# A helical minibinder on the face of a WXG100 protein

The surface covered by our binder was a long, helical face of a WXG100 family type VII secretion target from an unclassified Lachnospiraceae bacterium. Leucines, isoleucines and aromatic rings ran along it, bordered by charged side chains, with a tryptophan in a loop at one end.

The target sequence was: MSQFNVTTGTLRNKLQELQKDCKQLENKKQELEREEKALSAKWDGKAKAAFDANFQKDIQKIQQFITGIHEYEKALEKIIAAYEQAEAHNIATAAH

The starting design, an 82-residue minibinder, was: EEEEEEEEEEDEDERIKKSARKLLKLFKKVAKKNKKASAVEKDGDDDDPEEDLIEVIDILRFIIKLLEELLEEIKAAIAKLQ

This is the structural model for those sequences.
């Protein structure tokens, strides 16, 4: 159990959790942008433009984080695939 | 009398500014957590990719909760603008 499917399966399960959570973050970011736009449409104050600019800068930082997560996901997929192929080779060798 | 009118005008604009400052403080927490996740990944010790992945997931879920709080603050600000 500790050799092949448990270790690689655990990493793959965690990667799937990351992908699911990242998609949830993307959805929350999009919802937040919609609500801020609604606030901005109702706001008459002169500070509105400054708030919108600061909000957009902070949203861009979250987008950059999401982009980094996707690159991390791709790197982990390659690592996990390499582990799975090495494990399949070891199983085939042991089975003779 | 004039002081009370002045206070009411500042009160409306102040509530929006207070909410905006609160939102920006929450974003600073997100940026700090994001920087910590990058530092963990750069450690490059190659000893436990699963543990690194767990930490990244924890930070991601923390950010999601912060965004949910930001959403509630914006909705509350919208309701007060009636």
């Amino acid at each position: 159990m500790s050799q092949f499917n448990v270790t690689t399966g655990t990493l793959r399960n965690k990667l799937q959790e990351l992908q699911k959570d990242c998609k949830q973050l993307e959805n929350k970011k999009q919802e937040l942008e919609r609500e801020e736009k609604a606030l901005s449409a109702k706001w008459d104050g002169k500070a509105k433009a400054a708030f919108d600019a600061n909000f957009q800068k902070d949203i861009q930082k979250i987008q950059q984080f999401i982009t980094g997560i996707h690159e991390y996901e791709k790197a982990l997929e390659k690592i996990i695939a390499a582990y799975e192929q090495a494990e399949a080779h070891n199983i085939a060798t042991a089975a003779h | 009398e004039e002081e009370e009118e002045e206070e009411e005008e500042e009160d409306e604009d102040e509530r929006i500014k207070k909410s905006a400052r609160k939102l920006l403080k929450l974003f600073k927490k997100v940026a700090k957590k994001n920087k910590k996740a990058s530092a963990v990944e750069k450690d490059g010790d190659d000893d436990d990719p699963e543990e690194d992945l767990i930490e990244v997931i924890d930070i991601l879920r923390f950010i999601i909760k912060l965004l949910e709080e930001l959403l509630e603050e914006i909705k509350a600000a919208i309701a007060k603008l009636q």

Structures and effects on binding alike were computed by a model, and none was measured.

The binder laid two helices against this face. Helix 2 made most of the contacts, reaching from target Thr10 to target Trp43, while helix 1 touched more sparsely alongside it. Each variant was made from, and compared with, the best design so far, which I'll call the template.

## Hydrophobic contacts along both helices

Let's begin with I57L/L81F, both in helix 2. Binder Ile57 lay against target Lys14 and Leu18, and binder Leu81 against target Leu39, Lys42 and Trp43. For binding to the target, the pair was predicted to be inconsequential, so the template stayed. The leucine added target Glu17 to the old neighbors, and the phenylalanine kept the same ones. Both replacements were hydrophobic and probably did much the same job.

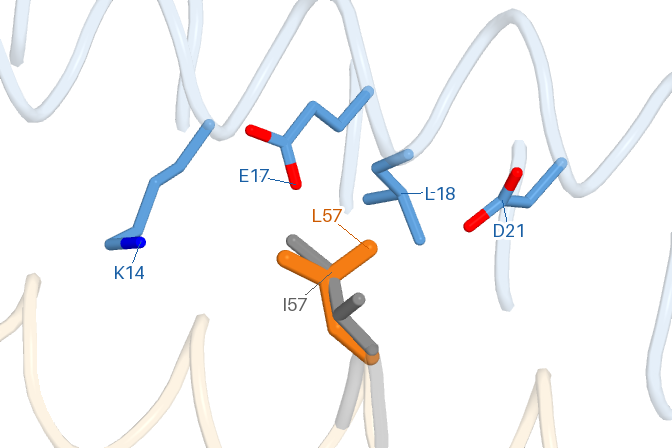
I57L is shown with the old side chain in gray, the new one in orange, and target Lys14, Glu17, Leu18 and Asp21 in blue. Dashes in these pictures mark polar contacts in a single prediction; the description keeps to bonds found in a majority of the models.

Over on helix 1, F27V replaced a ring that rested on target Asp58 and Ile62. The variant showed essentially unchanged binding in the model and was not kept. Valine reached only target Ile62, and the salt bridge from binder Glu68 to target Lys28 disappeared. Neither that bridge nor the ring seemed essential in this template.

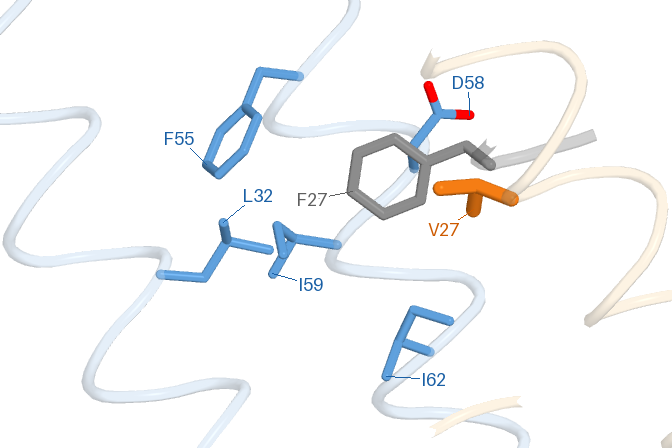
F27V is shown among target Leu32, Phe55, Asp58, Ile59 and Ile62.

Back on helix 2, I54V/V56A shortened binder Ile54, which touched target Lys14, and binder Val56, which touched target Tyr72. Upon these mutations, the complex was predicted to form less readily, and both were dropped. The new valine still met target Lys14, but the alanine lost target Tyr72 and only grazed Leu18. The bridge to target Lys28 went again. Losing the tyrosine contact was a plausible cause, though the mutations were not tried separately.

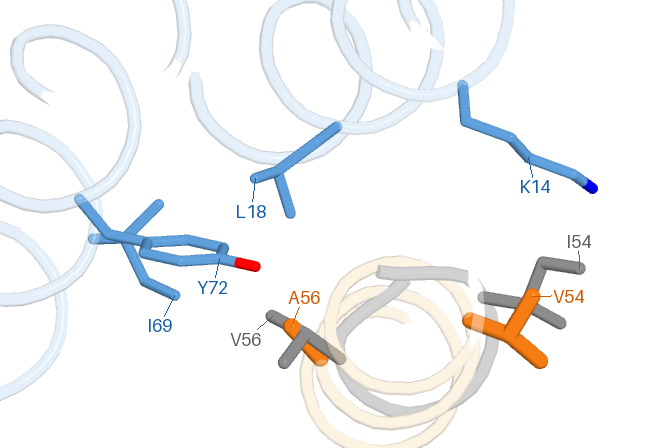
I54V/V56A is shown with target Lys14, Leu18, Ile69 and Tyr72.

E50L changed a helix 2 glutamate that sat against target Thr10 and Leu11. In this variant, the modelled interaction was strengthened, and it became the template. Leucine kept both neighbors and added target Lys14. A nonpolar side chain probably suited the target's leucine and the hydrocarbon stem of its lysine better than a carboxylate, which is costly to take out of water.

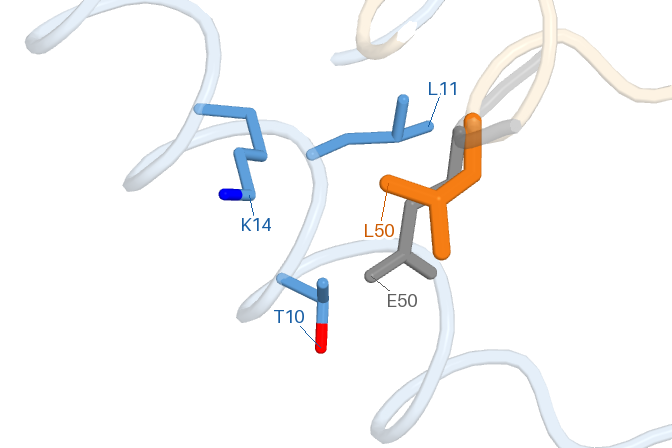
E50L is shown beside target Thr10, Leu11 and Lys14.

## Helix 1 and the surface from target Trp43 to Tyr72

V30I added a carbon to a binder valine that contacted target Phe65. For predicted binding, the mutation made little difference, and it was left behind. Isoleucine only brushed target Ile62 and Phe65. Elsewhere, binder Asp13 and Ile16 gained contacts with target Trp43, while binder Phe27 lost target Phe65, so gains and losses may have balanced.

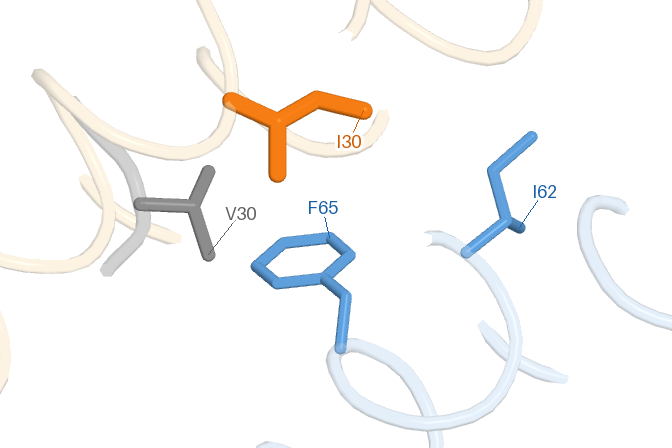
V30I is shown near target Ile62 and Phe65, with the old binder laid onto the new pose.

E9R/D13K reversed two charges early in the helix. Binder Glu9 had touched target Ala47, and binder Asp13 had hydrogen-bonded to target Asn54. The variant showed about the same computed binding, and the template stood. Arginine lightly touched target Trp43, and lysine lay against target Phe51. This stretch apparently had no strict need for negative charge.

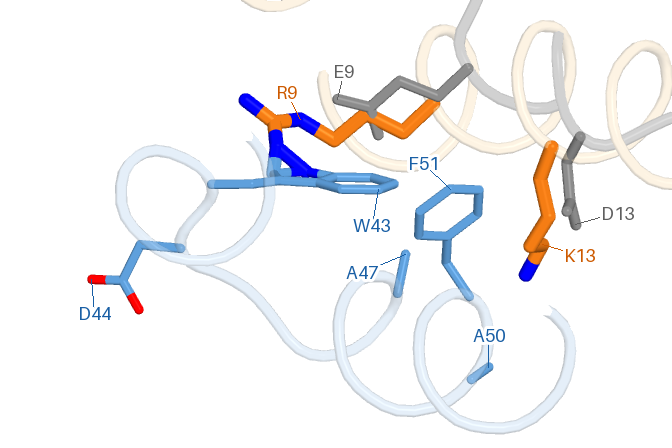
E9R/D13K is shown near target Trp43, Asp44, Ala47 and Phe51, with the old binder laid onto the new pose.

N34R put a long, charged side chain where a binder asparagine met target Tyr72. Upon this mutation, the complex was expected to form about as readily, so the asparagine stayed. Arginine contacted target Gly68 and made a salt bridge with target Glu71. Salt bridges compete with water, which may be why this one brought no clear gain.

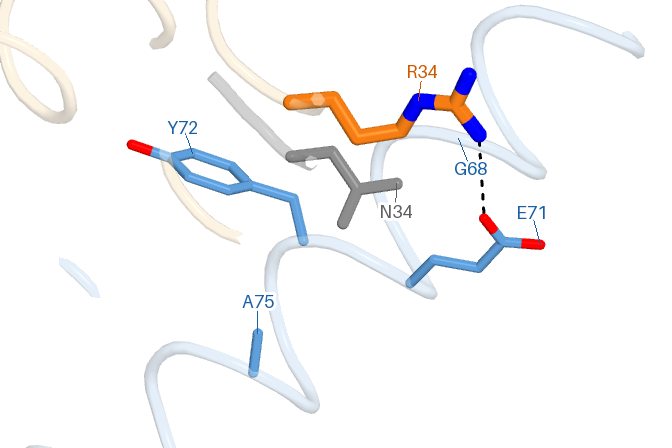
N34R is shown with target Gly68, Glu71, Tyr72 and Ala75.

A20E replaced a binder alanine that just reached target Asp58 and Lys61. In this variant, the predicted interaction was preserved, and the template did not change. The glutamate lay against target Asp58, bringing like charges together. Water or the nearby lysine may have softened the repulsion.

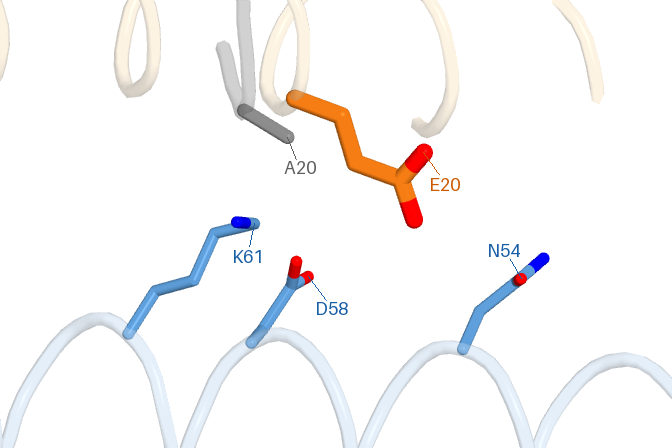
A20E is shown beside target Asn54, Asp58 and Lys61.

E41I changed a binder glutamate, late in the helix, that had no steady contact with the target. For binding, the mutation was predicted to be highly beneficial, and it joined E50L in the template. Isoleucine settled against target Tyr72, and covering that ring with a nonpolar side chain was a likely source of the gain. The far end of the helix may also have contributed: binder Glu12 now hydrogen-bonded to the backbone of target Asp44, and binder Asp13 to target Trp43, although a few contacts were lost elsewhere.

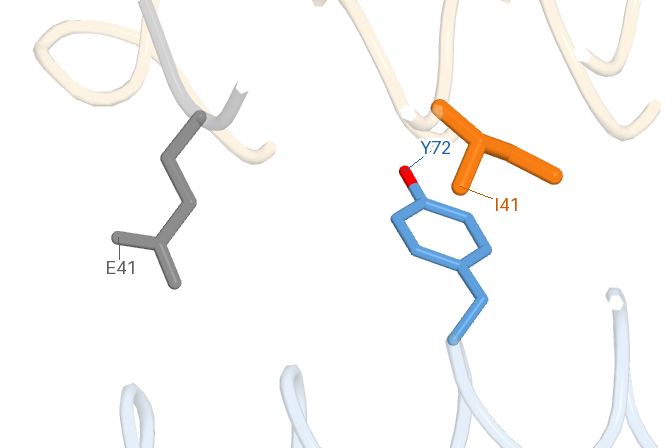
E41I is shown with target Tyr72, with the old binder laid onto the new pose.

## Along helix 2, and across to position 27

F27Y/L53E altered both helices. Binder Phe27 now touched target Phe55 and Asp58, while binder Leu53 sat among target Lys14, Leu15, Leu18, Tyr72 and Leu76. The variant showed far poorer predicted binding and was discarded. The tyrosine contacted target Lys61 instead. The glutamate hydrogen-bonded to the backbone of target Leu15 but lost the packing against target Leu18 and Tyr72. I suspected the cost of burying a charge among leucines, though the tyrosine could have shared the blame.

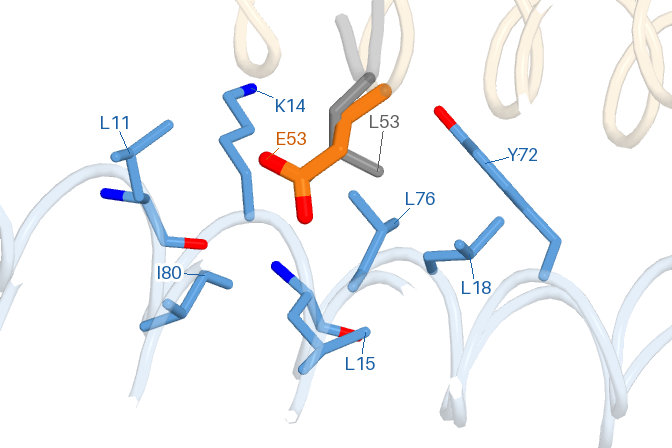
L53E is shown among target Leu11, Lys14, Leu15, Leu18, Tyr72, Leu76 and Ile80.

Near the end of helix 2, A77F enlarged an alanine that touched target Leu39. Upon this mutation, the modelled complex formed less readily, so alanine remained. The ring reached target Trp43 as well as Leu39, but binder Glu12 and Asp13 lost their hydrogen bonds to that loop region. The extra bulk may have disturbed how helix 1 met the loop.

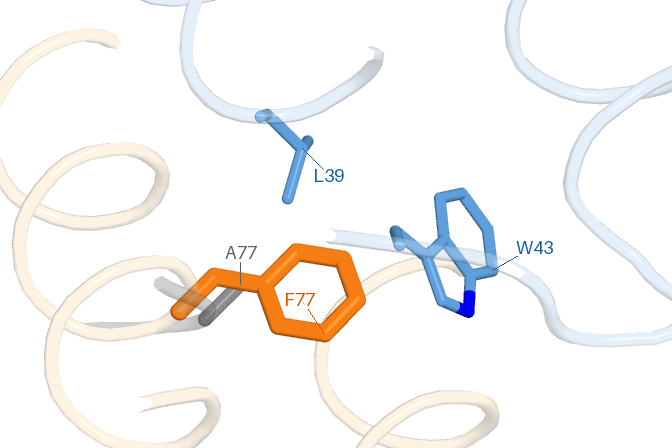
A77F is shown beside target Leu39 and Trp43.

I57Y/E68S changed binder Ile57, next to target Lys14 and Leu18, and binder Glu68, next to target Lys28. In this variant, the computed interaction was weakened, and neither mutation was kept. Tyrosine retained the old neighbors, added target Glu17 and hydrogen-bonded to target Asp21, while serine scarcely reached target Lys28. Binder Arg61 lost its salt bridge to target Glu17. Crowding by the ring or the serine's short reach could each have been responsible.

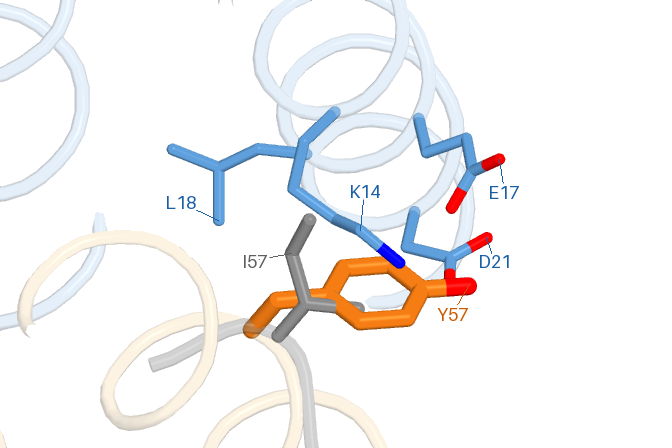
I57Y is shown with target Lys14, Glu17, Leu18 and Asp21.

## The patch at target Phe55 and Asp58

F27L exchanged the binder ring lying on target Phe55 and Asp58 for a branched side chain. For predicted binding, this was harmful, and phenylalanine stayed. Leucine kept both neighbors, so the local contacts did not explain the result. Farther away, binder Leu67 lost target Leu25, binder Ala77 lost target Leu39, and binder Glu12 lost its hydrogen bond, suggesting a shift in how this template sat.

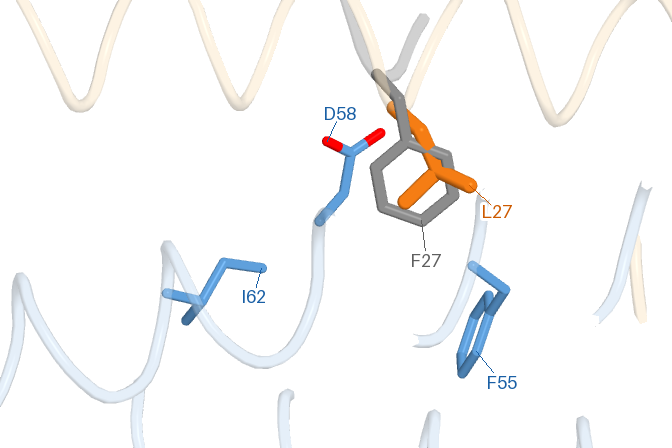
F27L is shown with target Phe55, Asp58 and Ile62.

E6D/F27L paired that mutation with a shortening of binder Glu6, which formed a salt bridge from helix 1 to target Lys46. The variant showed poorer binding in the model and was set aside. Aspartate made no lasting contact, and leucine again met target Phe55 and Asp58. Since F27L alone had already been unfavorable, the broken bridge could not be singled out.

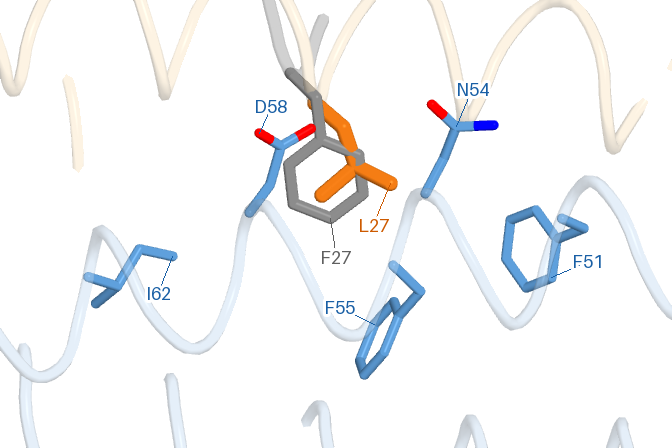
F27L, from E6D/F27L, is shown with target Phe51, Asn54, Phe55, Asp58 and Ile62.

## Target Leu32, Phe65 and the charged border

N34I/L71I placed an isoleucine on each helix. Binder Asn34 was by now touching target Phe65, and binder Leu71 lay against target Glu31, Leu32 and Glu35. Upon these mutations, the complex was predicted to form more readily, and both entered the template. Binder Ile34 met target Ile62 and Phe65, while binder Ile71 traded target Glu35 for Lys28. Binder Phe27 also reached target Leu32, and binder Glu68 regained its bridge to target Lys28, although some contacts early in helix 1 were lost. A better hydrophobic fit seemed likely, but neither mutation could be credited alone.

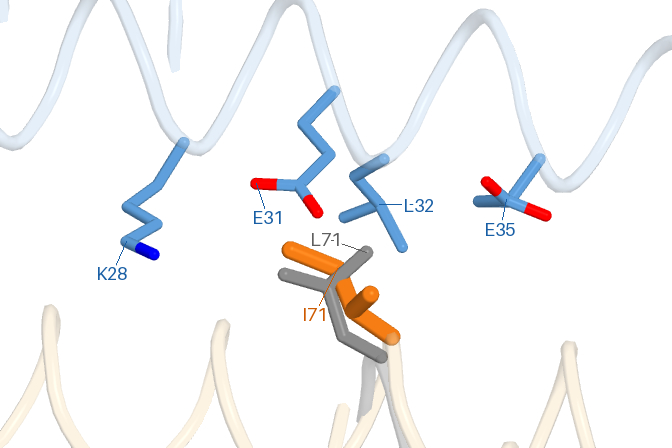
L71I is shown beside target Lys28, Glu31, Leu32 and Glu35.

One turn along helix 2, I74F replaced a residue touching target Glu35, Glu36 and Leu39. In this variant, the modelled interaction was preserved, and the template kept its isoleucine. The ring held those neighbors and added target Leu32, Phe51 and Phe55. The contacts did not explain why that wider reach brought no clear benefit.

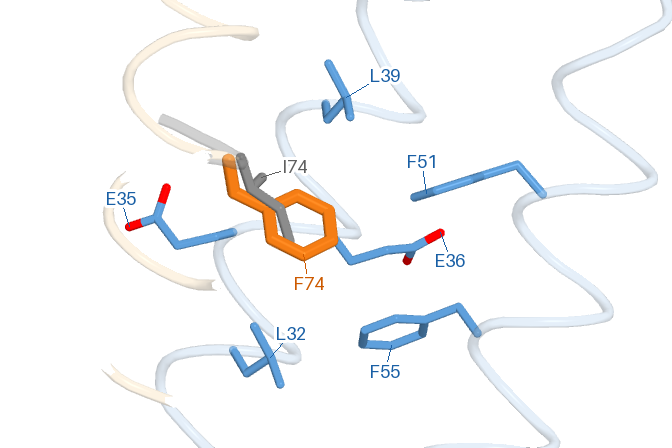
I74F is shown among target Leu32, Glu35, Glu36, Leu39, Phe51 and Phe55.

R61K changed the helix 2 arginine that formed salt bridges with target Glu17 and Asp21. For computed binding, the mutation was inconsequential, and it was not carried forward. Lysine made both bridges, suggesting that either positive side chain could serve.

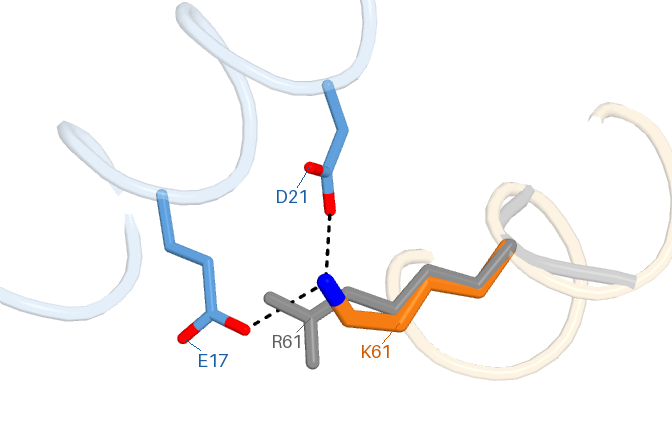
R61K is shown with target Glu17 and Asp21.

F27L was then made in the updated template, where binder Phe27 touched target Leu32, Phe55 and Asp58. This time the variant showed roughly unchanged predicted binding, and the template stood. Leucine kept target Phe55 and Asp58 but missed Leu32. The mutation's effect apparently depended on the rest of the binder, in a way the contacts left unclear.

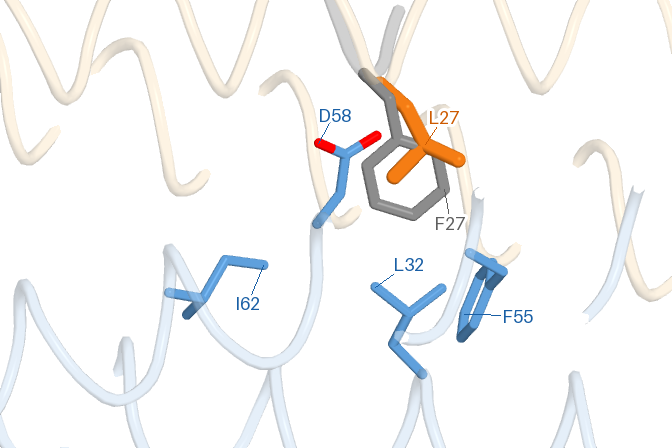
F27L is shown with target Leu32, Phe55, Asp58 and Ile62.

## The whole interface

The best design overall was N34I/E41I/E50L/L71I. It was predicted to bind far better than the starting design, and its interface was modelled with confidence.

Its sequence was: EEEEEEEEEEDEDERIKKSARKLLKLFKKVAKKIKKASAVIKDGDDDDPLEDLIEVIDILRFIIKLLEELIEEIKAAIAKLQ

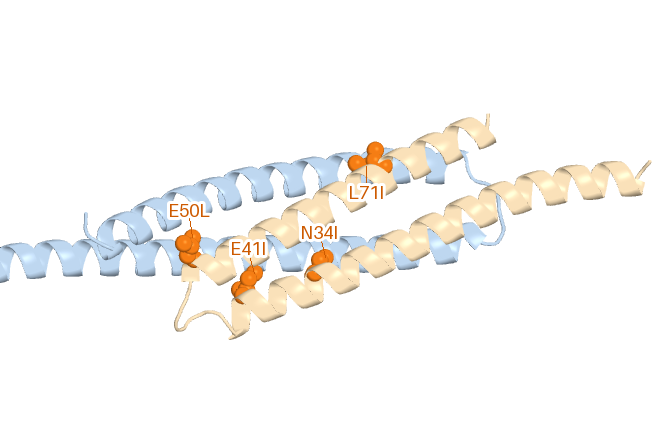
The whole final complex is shown with the target in pale blue, the binder in pale orange, and the side chains of N34I/E41I/E50L/L71I as orange spheres.

So what did this target want from a binder? The predictions most clearly favored nonpolar side chains in place of two glutamates: binder Ile41 against target Tyr72, and binder Leu50 against target Thr10, Leu11 and Lys14. They also favored isoleucines at binder positions 34 and 71, taken together. These built on a hydrophobic stripe along helix 2, running from binder Leu53, Val56 and Ile57 through Leu60, Ile64 and Leu67 to Ile74, Ile78 and Leu81, several of which were never varied. At the border, either arginine or lysine at binder position 61 suited target Glu17 and Asp21. On helix 1, phenylalanine was the safest choice at position 27, although smaller residues were tolerated in some templates.

The predictions argued against a bulky ring at binder position 77. Less certainly, because the mutations came in pairs, they argued against a negative charge at binder position 53, trimming 54 and 56, and combining tyrosine at 57 with serine at 68. Extra contacts alone were no guarantee of progress. What the predictions favored was medium-sized, branched hydrocarbon fitted against the target's nonpolar face.